# Mutations in a nanobody designed against a pyridoxamine 5'-phosphate oxidase domain protein

The target was the pyridoxamine 5'-phosphate oxidase N-terminal domain-containing protein.

Target sequence: MNKNLRKLIKEYLQEAKMMQLATSLDNMPWICNVWFAADSDLNIYWFSSTTRKHSKDILKNPNVAAAIVLPQSPKDTPRGIQLKGTAKVLDDQKDVDKAIAVYKYRIFPMETIEKFMKDPEFPHKFYKIKPSQIVLFDGVNFPEKWRQELNL

Starting nanobody, numbered sequentially rather than by an antibody scheme: DVQLVESGGGLVQAGGSLRLSCAASGFTGITPLWYWGRQAPGKGREWVSGIIPFEGDTAYASSVKGRFTISRDNAKNTLYLQMNNLKPEDTALYYCVKRELPSSGGSSGGNAIEYWGQGTQVTVSS

Here is the predicted structure of the unmutated complex.
Amino acid sequence: MNKNLRKLIKEYLQEAKMMQLATSLDNMPWICNVWFAADSDLNIYWFSSTTRKHSKDILKNPNVAAAIVLPQSPKDTPRGIQLKGTAKVLDDQKDVDKAIAVYKYRIFPMETIEKFMKDPEFPHKFYKIKPSQIVLFDGVNFPEKWRQELNL
Amino acid sequence: DVQLVESGGGLVQAGGSLRLSCAASGFTGITPLWYWGRQAPGKGREWVSGIIPFEGDTAYASSVKGRFTISRDNAKNTLYLQMNNLKPEDTALYYCVKRELPSSGGSSGGNAIEYWGQGTQVTVSS
Repeated sequence: MNKNLRKLIKEYLQEAKMMQLATSLDNMPWICNVWFAADSDLNIYWFSSTTRKHSKDILKNPNVAAAIVLPQSPKDTPRGIQLKGTAKVLDDQKDVDKAIAVYKYRIFPMETIEKFMKDPEFPHKFYKIKPSQIVLFDGVNFPEKWRQELNL
Repeated sequence: DVQLVESGGGLVQAGGSLRLSCAASGFTGITPLWYWGRQAPGKGREWVSGIIPFEGDTAYASSVKGRFTISRDNAKNTLYLQMNNLKPEDTALYYCVKRELPSSGGSSGGNAIEYWGQGTQVTVSS
């Protein structure tokens, strides 16, 4: 059960490229879109300027949620992911190298990553979510119960 | 039928300015990155400046920071590079690259695809 569910979640995360990331600070929520990539352990990486609100929120409150909705028509059953977990900025070089390896072929080429990281005005960094729960919505594989939870 | 067409190159004296354009047509996907590169004679390709269209964030190579400005006109689907205070070492073929996510990437989960323009020549004389 968990092995099959984990495999489906990986497939959805490989299919999708954009995620709706929710952050909060002082009991005030914020939501934004980020281009993301996931690793085989279901960790989620994205690349953002340190000057953005979601980047600043994470420094004060690492608790995050996200939604990923894949293309679907009104006639289809739902296809998507919801998750919660903790986020952090990556400063350790081993963590940064891992994020680059996961991210660089999916969204941006390596040279673009380097240039955005080095911009003195709007430096970009990698961020990582370690999910604590992932919810898959998949009515094709789970026609009796579309909503499937994976606790990590 | 996708197409990228650069224009605005030419011959200019050192200290001068040029504005390059990259007009895009036929694209139906999502563009996470649109950027300028250049290739001087006998040299490898060099990344010059890029923009993330969704967020509007920009970045520049250190050799052009403060002299070049990248921008985009959404209505004209055109990328620009304003080049000021040009130097002889800026002489190169300038090309734009539009990095696209496949519109039907569901089964493949595929990586982004790059489309390249043919380039426009910039020659800066002493």

All structures and binding changes were computational predictions, and none was checked by experiment.

## Tyrosine in place of Gly50

With tyrosine in place of Gly50 in CDR2, the predicted interaction suffered badly. The glycine had only grazed the target's Phe116, and the variant could not be placed reliably. There was probably too little room for a ring.

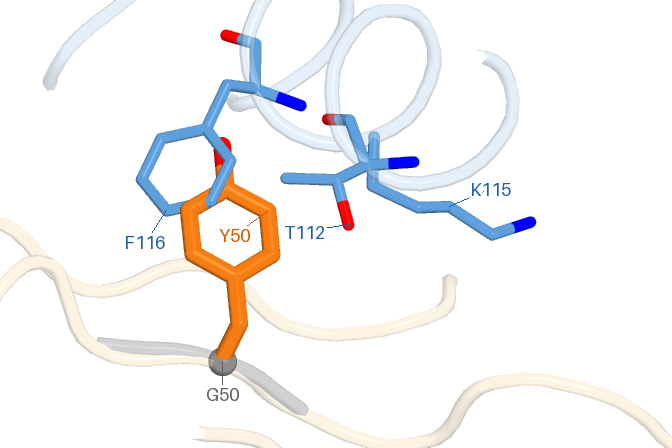
Tyrosine (new, orange) in place of Gly50 (old, gray), overlaid on the earlier pose, with target residues Thr112, Lys115 and Phe116 in blue. These views use one predicted model apiece and draw its polar contacts as dashes; the text goes by what most predictions agree on, which may be fewer bonds.

## Histidine in place of Gly106

Histidine in place of Gly106 in CDR3 was expected to leave binding about as it was. Both residues merely brushed the target's Glu15, suggesting a peripheral position. The baseline kept its glycine.

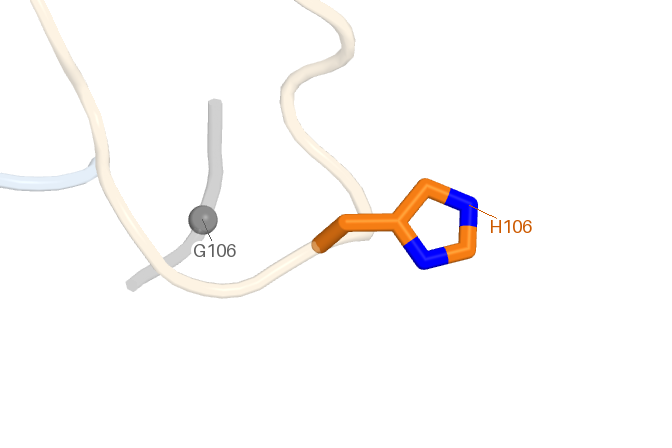
Histidine in place of Gly106, with the old binder overlaid on the new pose and no target residue near enough to draw.

## Glutamate in place of Gly50

With glutamate in place of Gly50, the complex was predicted to form far less readily. No dependable pose emerged. Where glycine had lightly met the target's Phe116, the mutation added bulk and a charge that would probably be costly to bury.

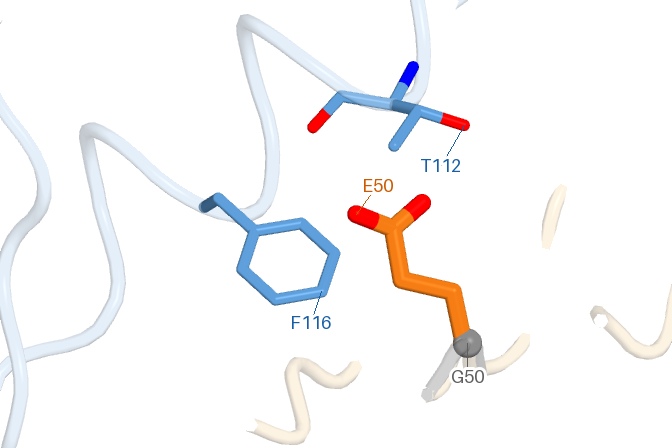
Glutamate in place of Gly50, overlaid on the earlier pose beside target Thr112 and Phe116.

## Tryptophan in place of Glu114

Tryptophan in place of Glu114 in CDR3 sharply reduced computed target engagement. The glutamate's faint contact with the target's Pro109 did not explain so large a loss, and the variant gave no trustworthy structure to inspect.

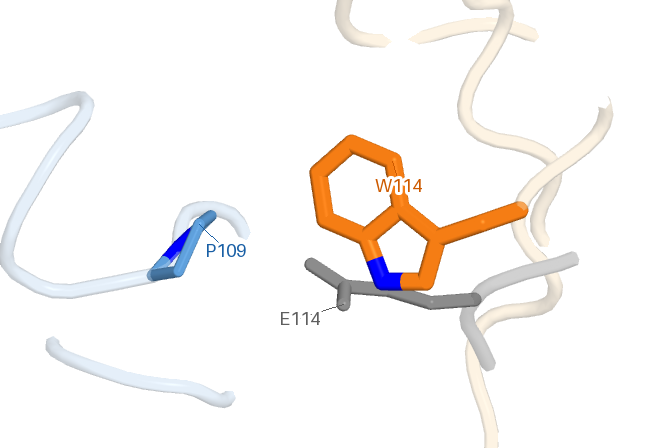
Tryptophan in place of Glu114, beside target Pro109.

## Phenylalanine in place of Ile52

The modelled interaction suffered greatly with phenylalanine in place of Ile52 in CDR2. Isoleucine had nestled against the target's Phe108 and Phe116, whereas the variant had no convincing placement. Both side chains are hydrophobic, so the ring's size or rigidity was the likelier problem.

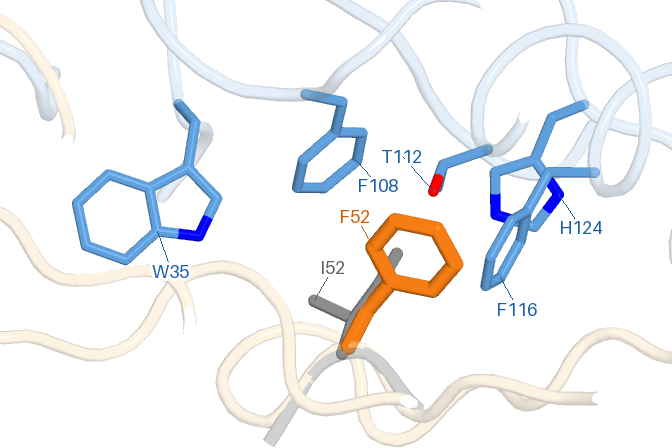
Phenylalanine in place of Ile52, overlaid on the earlier pose with target Trp35, Phe108, Thr112, Phe116 and His124.

## Tyrosine in place of Leu101

Tyrosine in place of Leu101 in CDR3 was expected to improve binding, and this variant became the baseline. Like leucine, tyrosine rested against the target's Lys17 and Trp35, but it added a hydrogen bond to the backbone of target Arg106. That bond plausibly outweighed the lost packing between binder Arg99 and target Ile107.

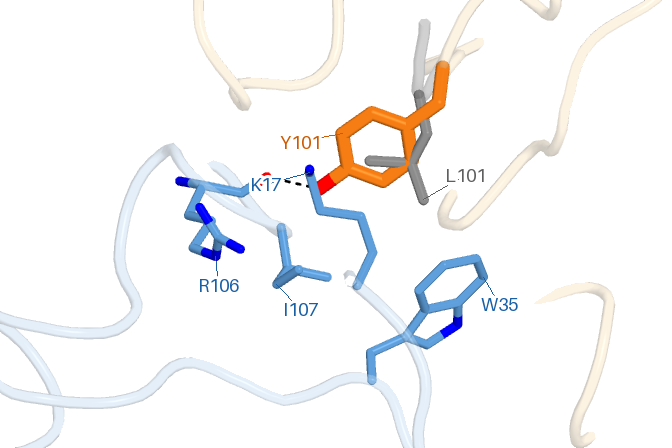
Tyrosine in place of Leu101, with target Lys17, Trp35, Arg106 and Ile107.

## Tyrosine in place of Ala112, alanine in place of Glu114

With tyrosine in place of Ala112 and alanine in place of Glu114, both in CDR3, the complex was predicted to form much less readily. Ala112 had shared a backbone-to-backbone hydrogen bond with the target's Arg106, while Glu114 had skimmed target Pro109. A bulky ring may have prevented that close backbone approach, but the pose was unresolved and neither mutation was tested alone.

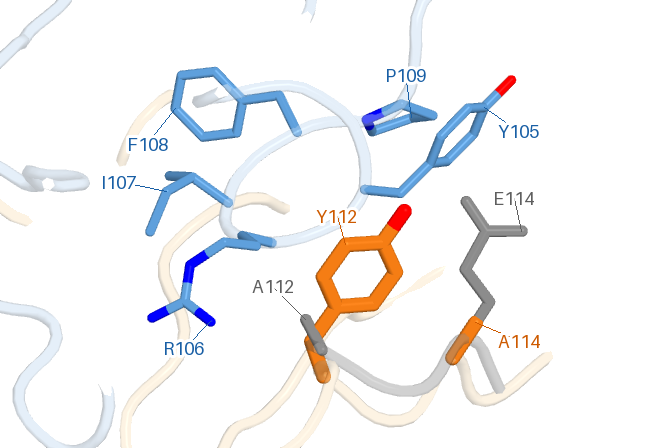
Tyrosine in place of Ala112 and alanine in place of Glu114, along target Tyr105 to Pro109.

## Histidine in place of Ile52, asparagine in place of Ala59

Histidine in place of Ile52 and asparagine in place of Ala59 left computed engagement far below the baseline. In CDR2, Ile52 had contacted the target's Phe108 and Phe116, and Ala59 its Lys115, Phe116 and Asp119. The variant found no reliable pose, perhaps because polar side chains suited this aromatic patch poorly.

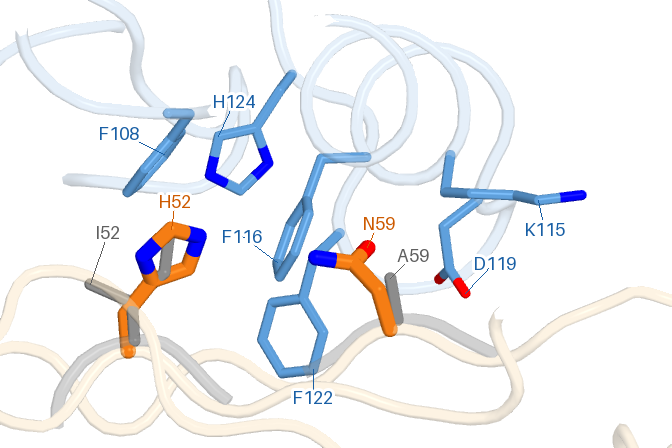
Histidine in place of Ile52 and asparagine in place of Ala59, overlaid on the earlier pose near target Phe108, Lys115, Phe116 and Asp119.

## Leucine in place of Gly50

The predicted interaction suffered severely with leucine in place of Gly50. Glycine's light touch on the target's Phe116 gave way to an uncertain pose. Since aromatic, charged and aliphatic replacements had all fared badly, size looked like the shared obstacle.

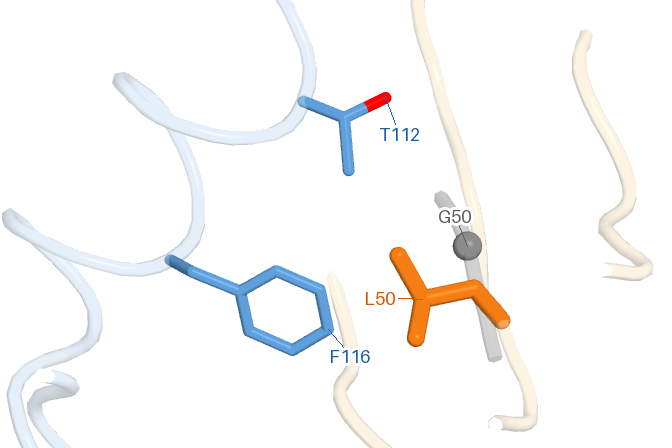
Leucine in place of Gly50, with target Thr112 and Phe116.

## Serine in place of Phe54, tyrosine in place of Asp57

Serine in place of Phe54 and tyrosine in place of Asp57, both in CDR2, were expected to weaken binding greatly. Phe54 had leaned on the target's Asn33, while Asp57 had formed a salt bridge with target Arg52 and lain against its Phe122 and His124. The variant could not be positioned with confidence. Losing the ring, the charge or both could have been responsible.

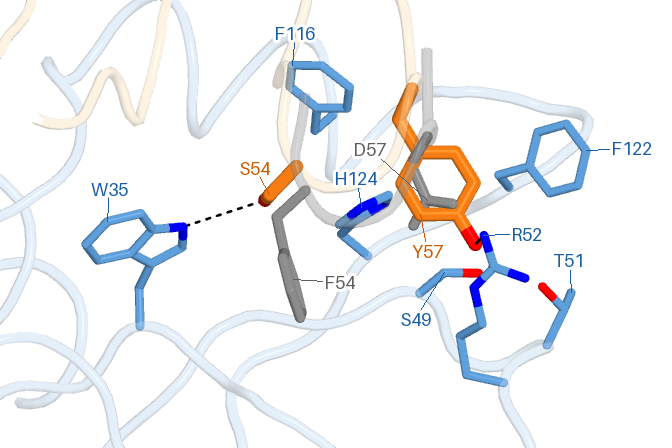
Serine in place of Phe54 and tyrosine in place of Asp57, near target Trp35, Arg52, Phe122 and His124.

## Valine in place of Gly50

With valine in place of Gly50, the complex was predicted to form less readily. Valine packed properly against the target's Phe116, which glycine had hardly reached, and binder residues 53 to 55 gained contacts around target Val34 and Trp35. However, the binder's framework Trp47 lost its packing against target Glu111 and Thr112, along with its hydrogen bond to the latter. Even this modest side chain seemed to shift the binder at a net cost.

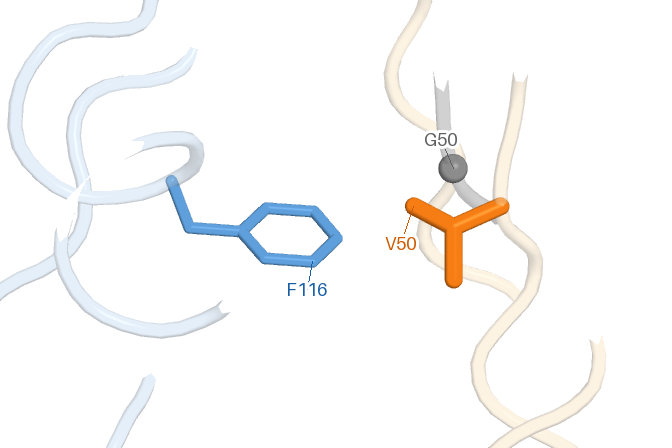
Valine in place of Gly50, beside target Phe116.

## Methionine in place of Ile52, leucine in place of Tyr101

Methionine in place of Ile52 and leucine in place of Tyr101 improved computed engagement, and both entered the baseline. Methionine kept the contacts with the target's Phe108 and Phe116 and also reached its Phe47, presumably because a flexible chain could thread between the rings. Leucine still met target Lys17 and Trp35 but gave up the bond to Arg106.

Elsewhere, binder Pro32 gained packing with target Ile107 and Phe108, and binder Arg99 regained Ile107. Binder Trp47 and Asp57 stopped packing against target Thr112 and Phe122, respectively. With Leu101 restored, methionine was the only difference from the start and so accounted for the gain over it. It was never tried alongside Tyr101.

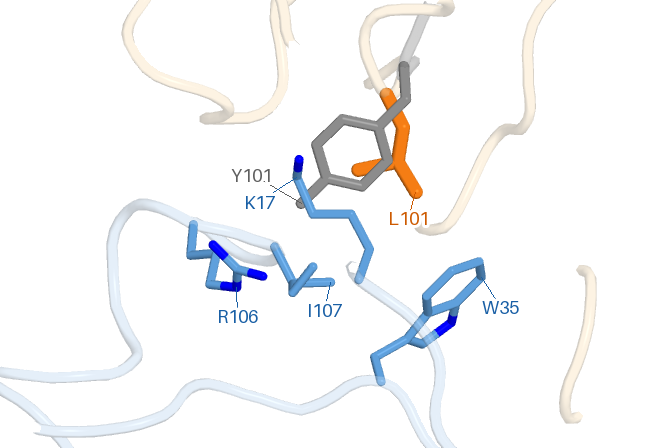
Leucine in place of Tyr101, with target Lys17, Trp35, Arg106 and Ile107.

## Proline in place of Met52, valine in place of Arg99

The modelled interaction suffered heavily with proline in place of Met52 and valine in place of Arg99. Met52 had sat among three target phenylalanines. Arg99, in CDR3, had hydrogen-bonded to the backbone of target Tyr105 and Ile107 and lain along Ile107 to Pro109. No credible pose remained. Proline may have distorted CDR2, and both replacements had less reach, but their effects could not be separated.

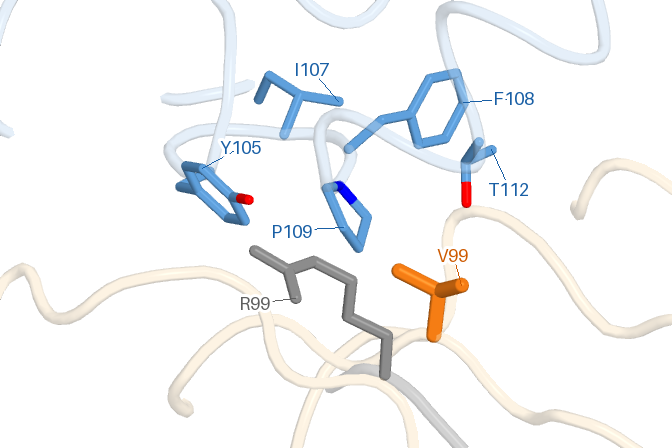
Valine in place of Arg99, with target Tyr105, Ile107, Phe108, Pro109 and Thr112.

## Tyrosine in place of Arg99

Tyrosine in place of Arg99 was expected to leave binding roughly unchanged, and the baseline kept arginine. Tyrosine retained only the packing against the target's Pro109, with no backbone hydrogen bonds. The contacts did not explain this tolerance, which suggested that arginine's bonds were less important than they looked.

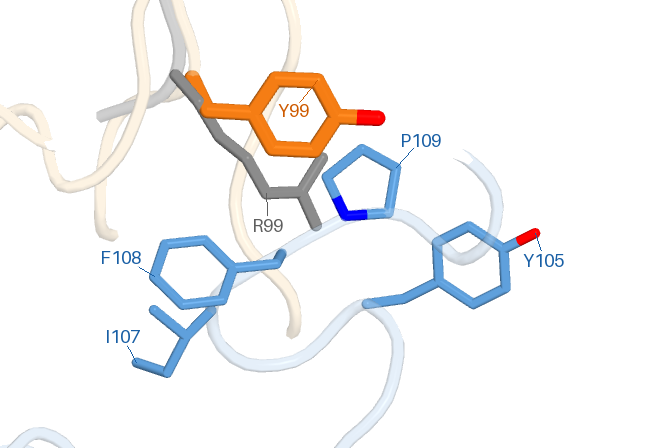
Tyrosine in place of Arg99, with target Tyr105, Ile107, Phe108 and Pro109.

## Isoleucine in place of Pro53, serine in place of Gly109

With isoleucine in place of Pro53 in CDR2 and serine in place of Gly109 in CDR3, the complex was predicted to form more readily, and both mutations were kept. Position 53 made no lasting target contact before or after, while position 109 went from none to a glancing one with the target's Gln14. Direct contacts therefore explained little; either mutation may have altered loop shape or flexibility.

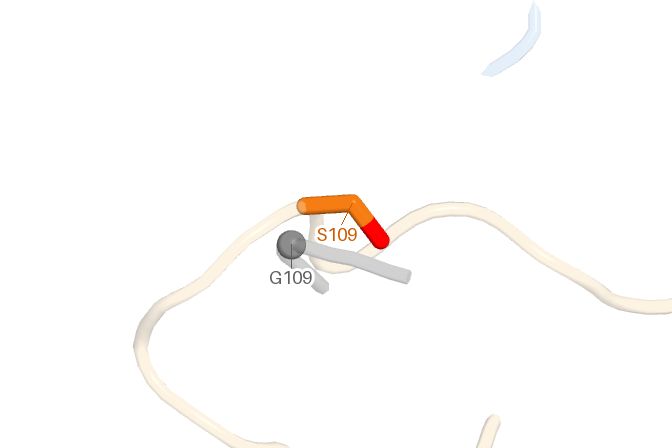
Serine in place of Gly109, with no target residue near enough to draw.

## The final design and what the predictions favored

The best design carried methionine in place of Ile52, isoleucine in place of Pro53 and serine in place of Gly109. It was predicted to bind far better than the start, with a confidently modelled interface.

Final sequence: DVQLVESGGGLVQAGGSLRLSCAASGFTGITPLWYWGRQAPGKGREWVSGIMIFEGDTAYASSVKGRFTISRDNAKNTLYLQMNNLKPEDTALYYCVKRELPSSGGSSSGNAIEYWGQGTQVTVSS

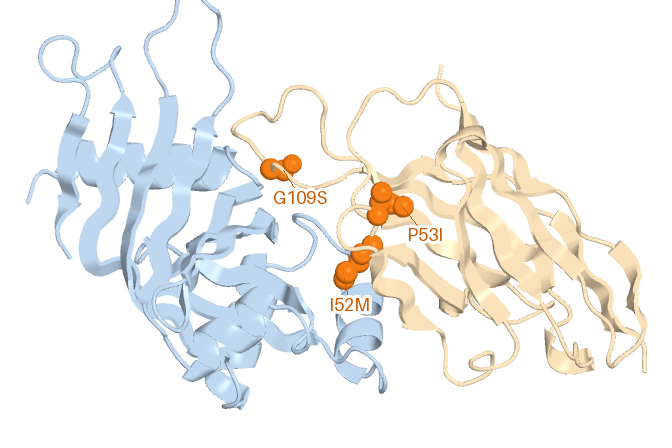
The final complex, with the target pale blue, the binder pale orange and side chains that differ from the start as orange spheres.

The predictions favored hydrophobic cover for the target's aromatic surface. Binder position 52 did best with flexible methionine, which finally touched target Phe47, Phe108, Phe116 and His124. Binder Ile30, Pro32 and Leu101 covered target Trp35, and tyrosine at 101 outperformed leucine in the Ile52 background. Binder Leu33 met target Phe108, Pro109 and Thr112, binder Phe54 met Met18 and Asn33, and binder Trp47 and Ala59 lay against the target helix bearing Lys115 and Phe116.

The favored design also kept salt bridges from binder Asp57 to target Arg52 and from binder Lys65 to target Asp119. The backbones of binder Glu55, Gly110 and Ala112 bonded to target Arg52, Lys17 and Arg106, respectively, though none of these polar contacts was probed alone. Binder position 99 accepted arginine or tyrosine, and 106 glycine or histidine, while Ile53 and Ser109 were favored as a pair.

The predictions disfavored every tested replacement of binder Gly50, phenylalanine at 52 and tryptophan at 114. Paired mutations gave less specific warnings against polar residues at 52 and 59, proline at 52, bulk at 112, and replacing Phe54 and Asp57 together. Overall, they favored keeping glycine where space appeared tight and using a flexible hydrophobic side chain to reach among the target's rings.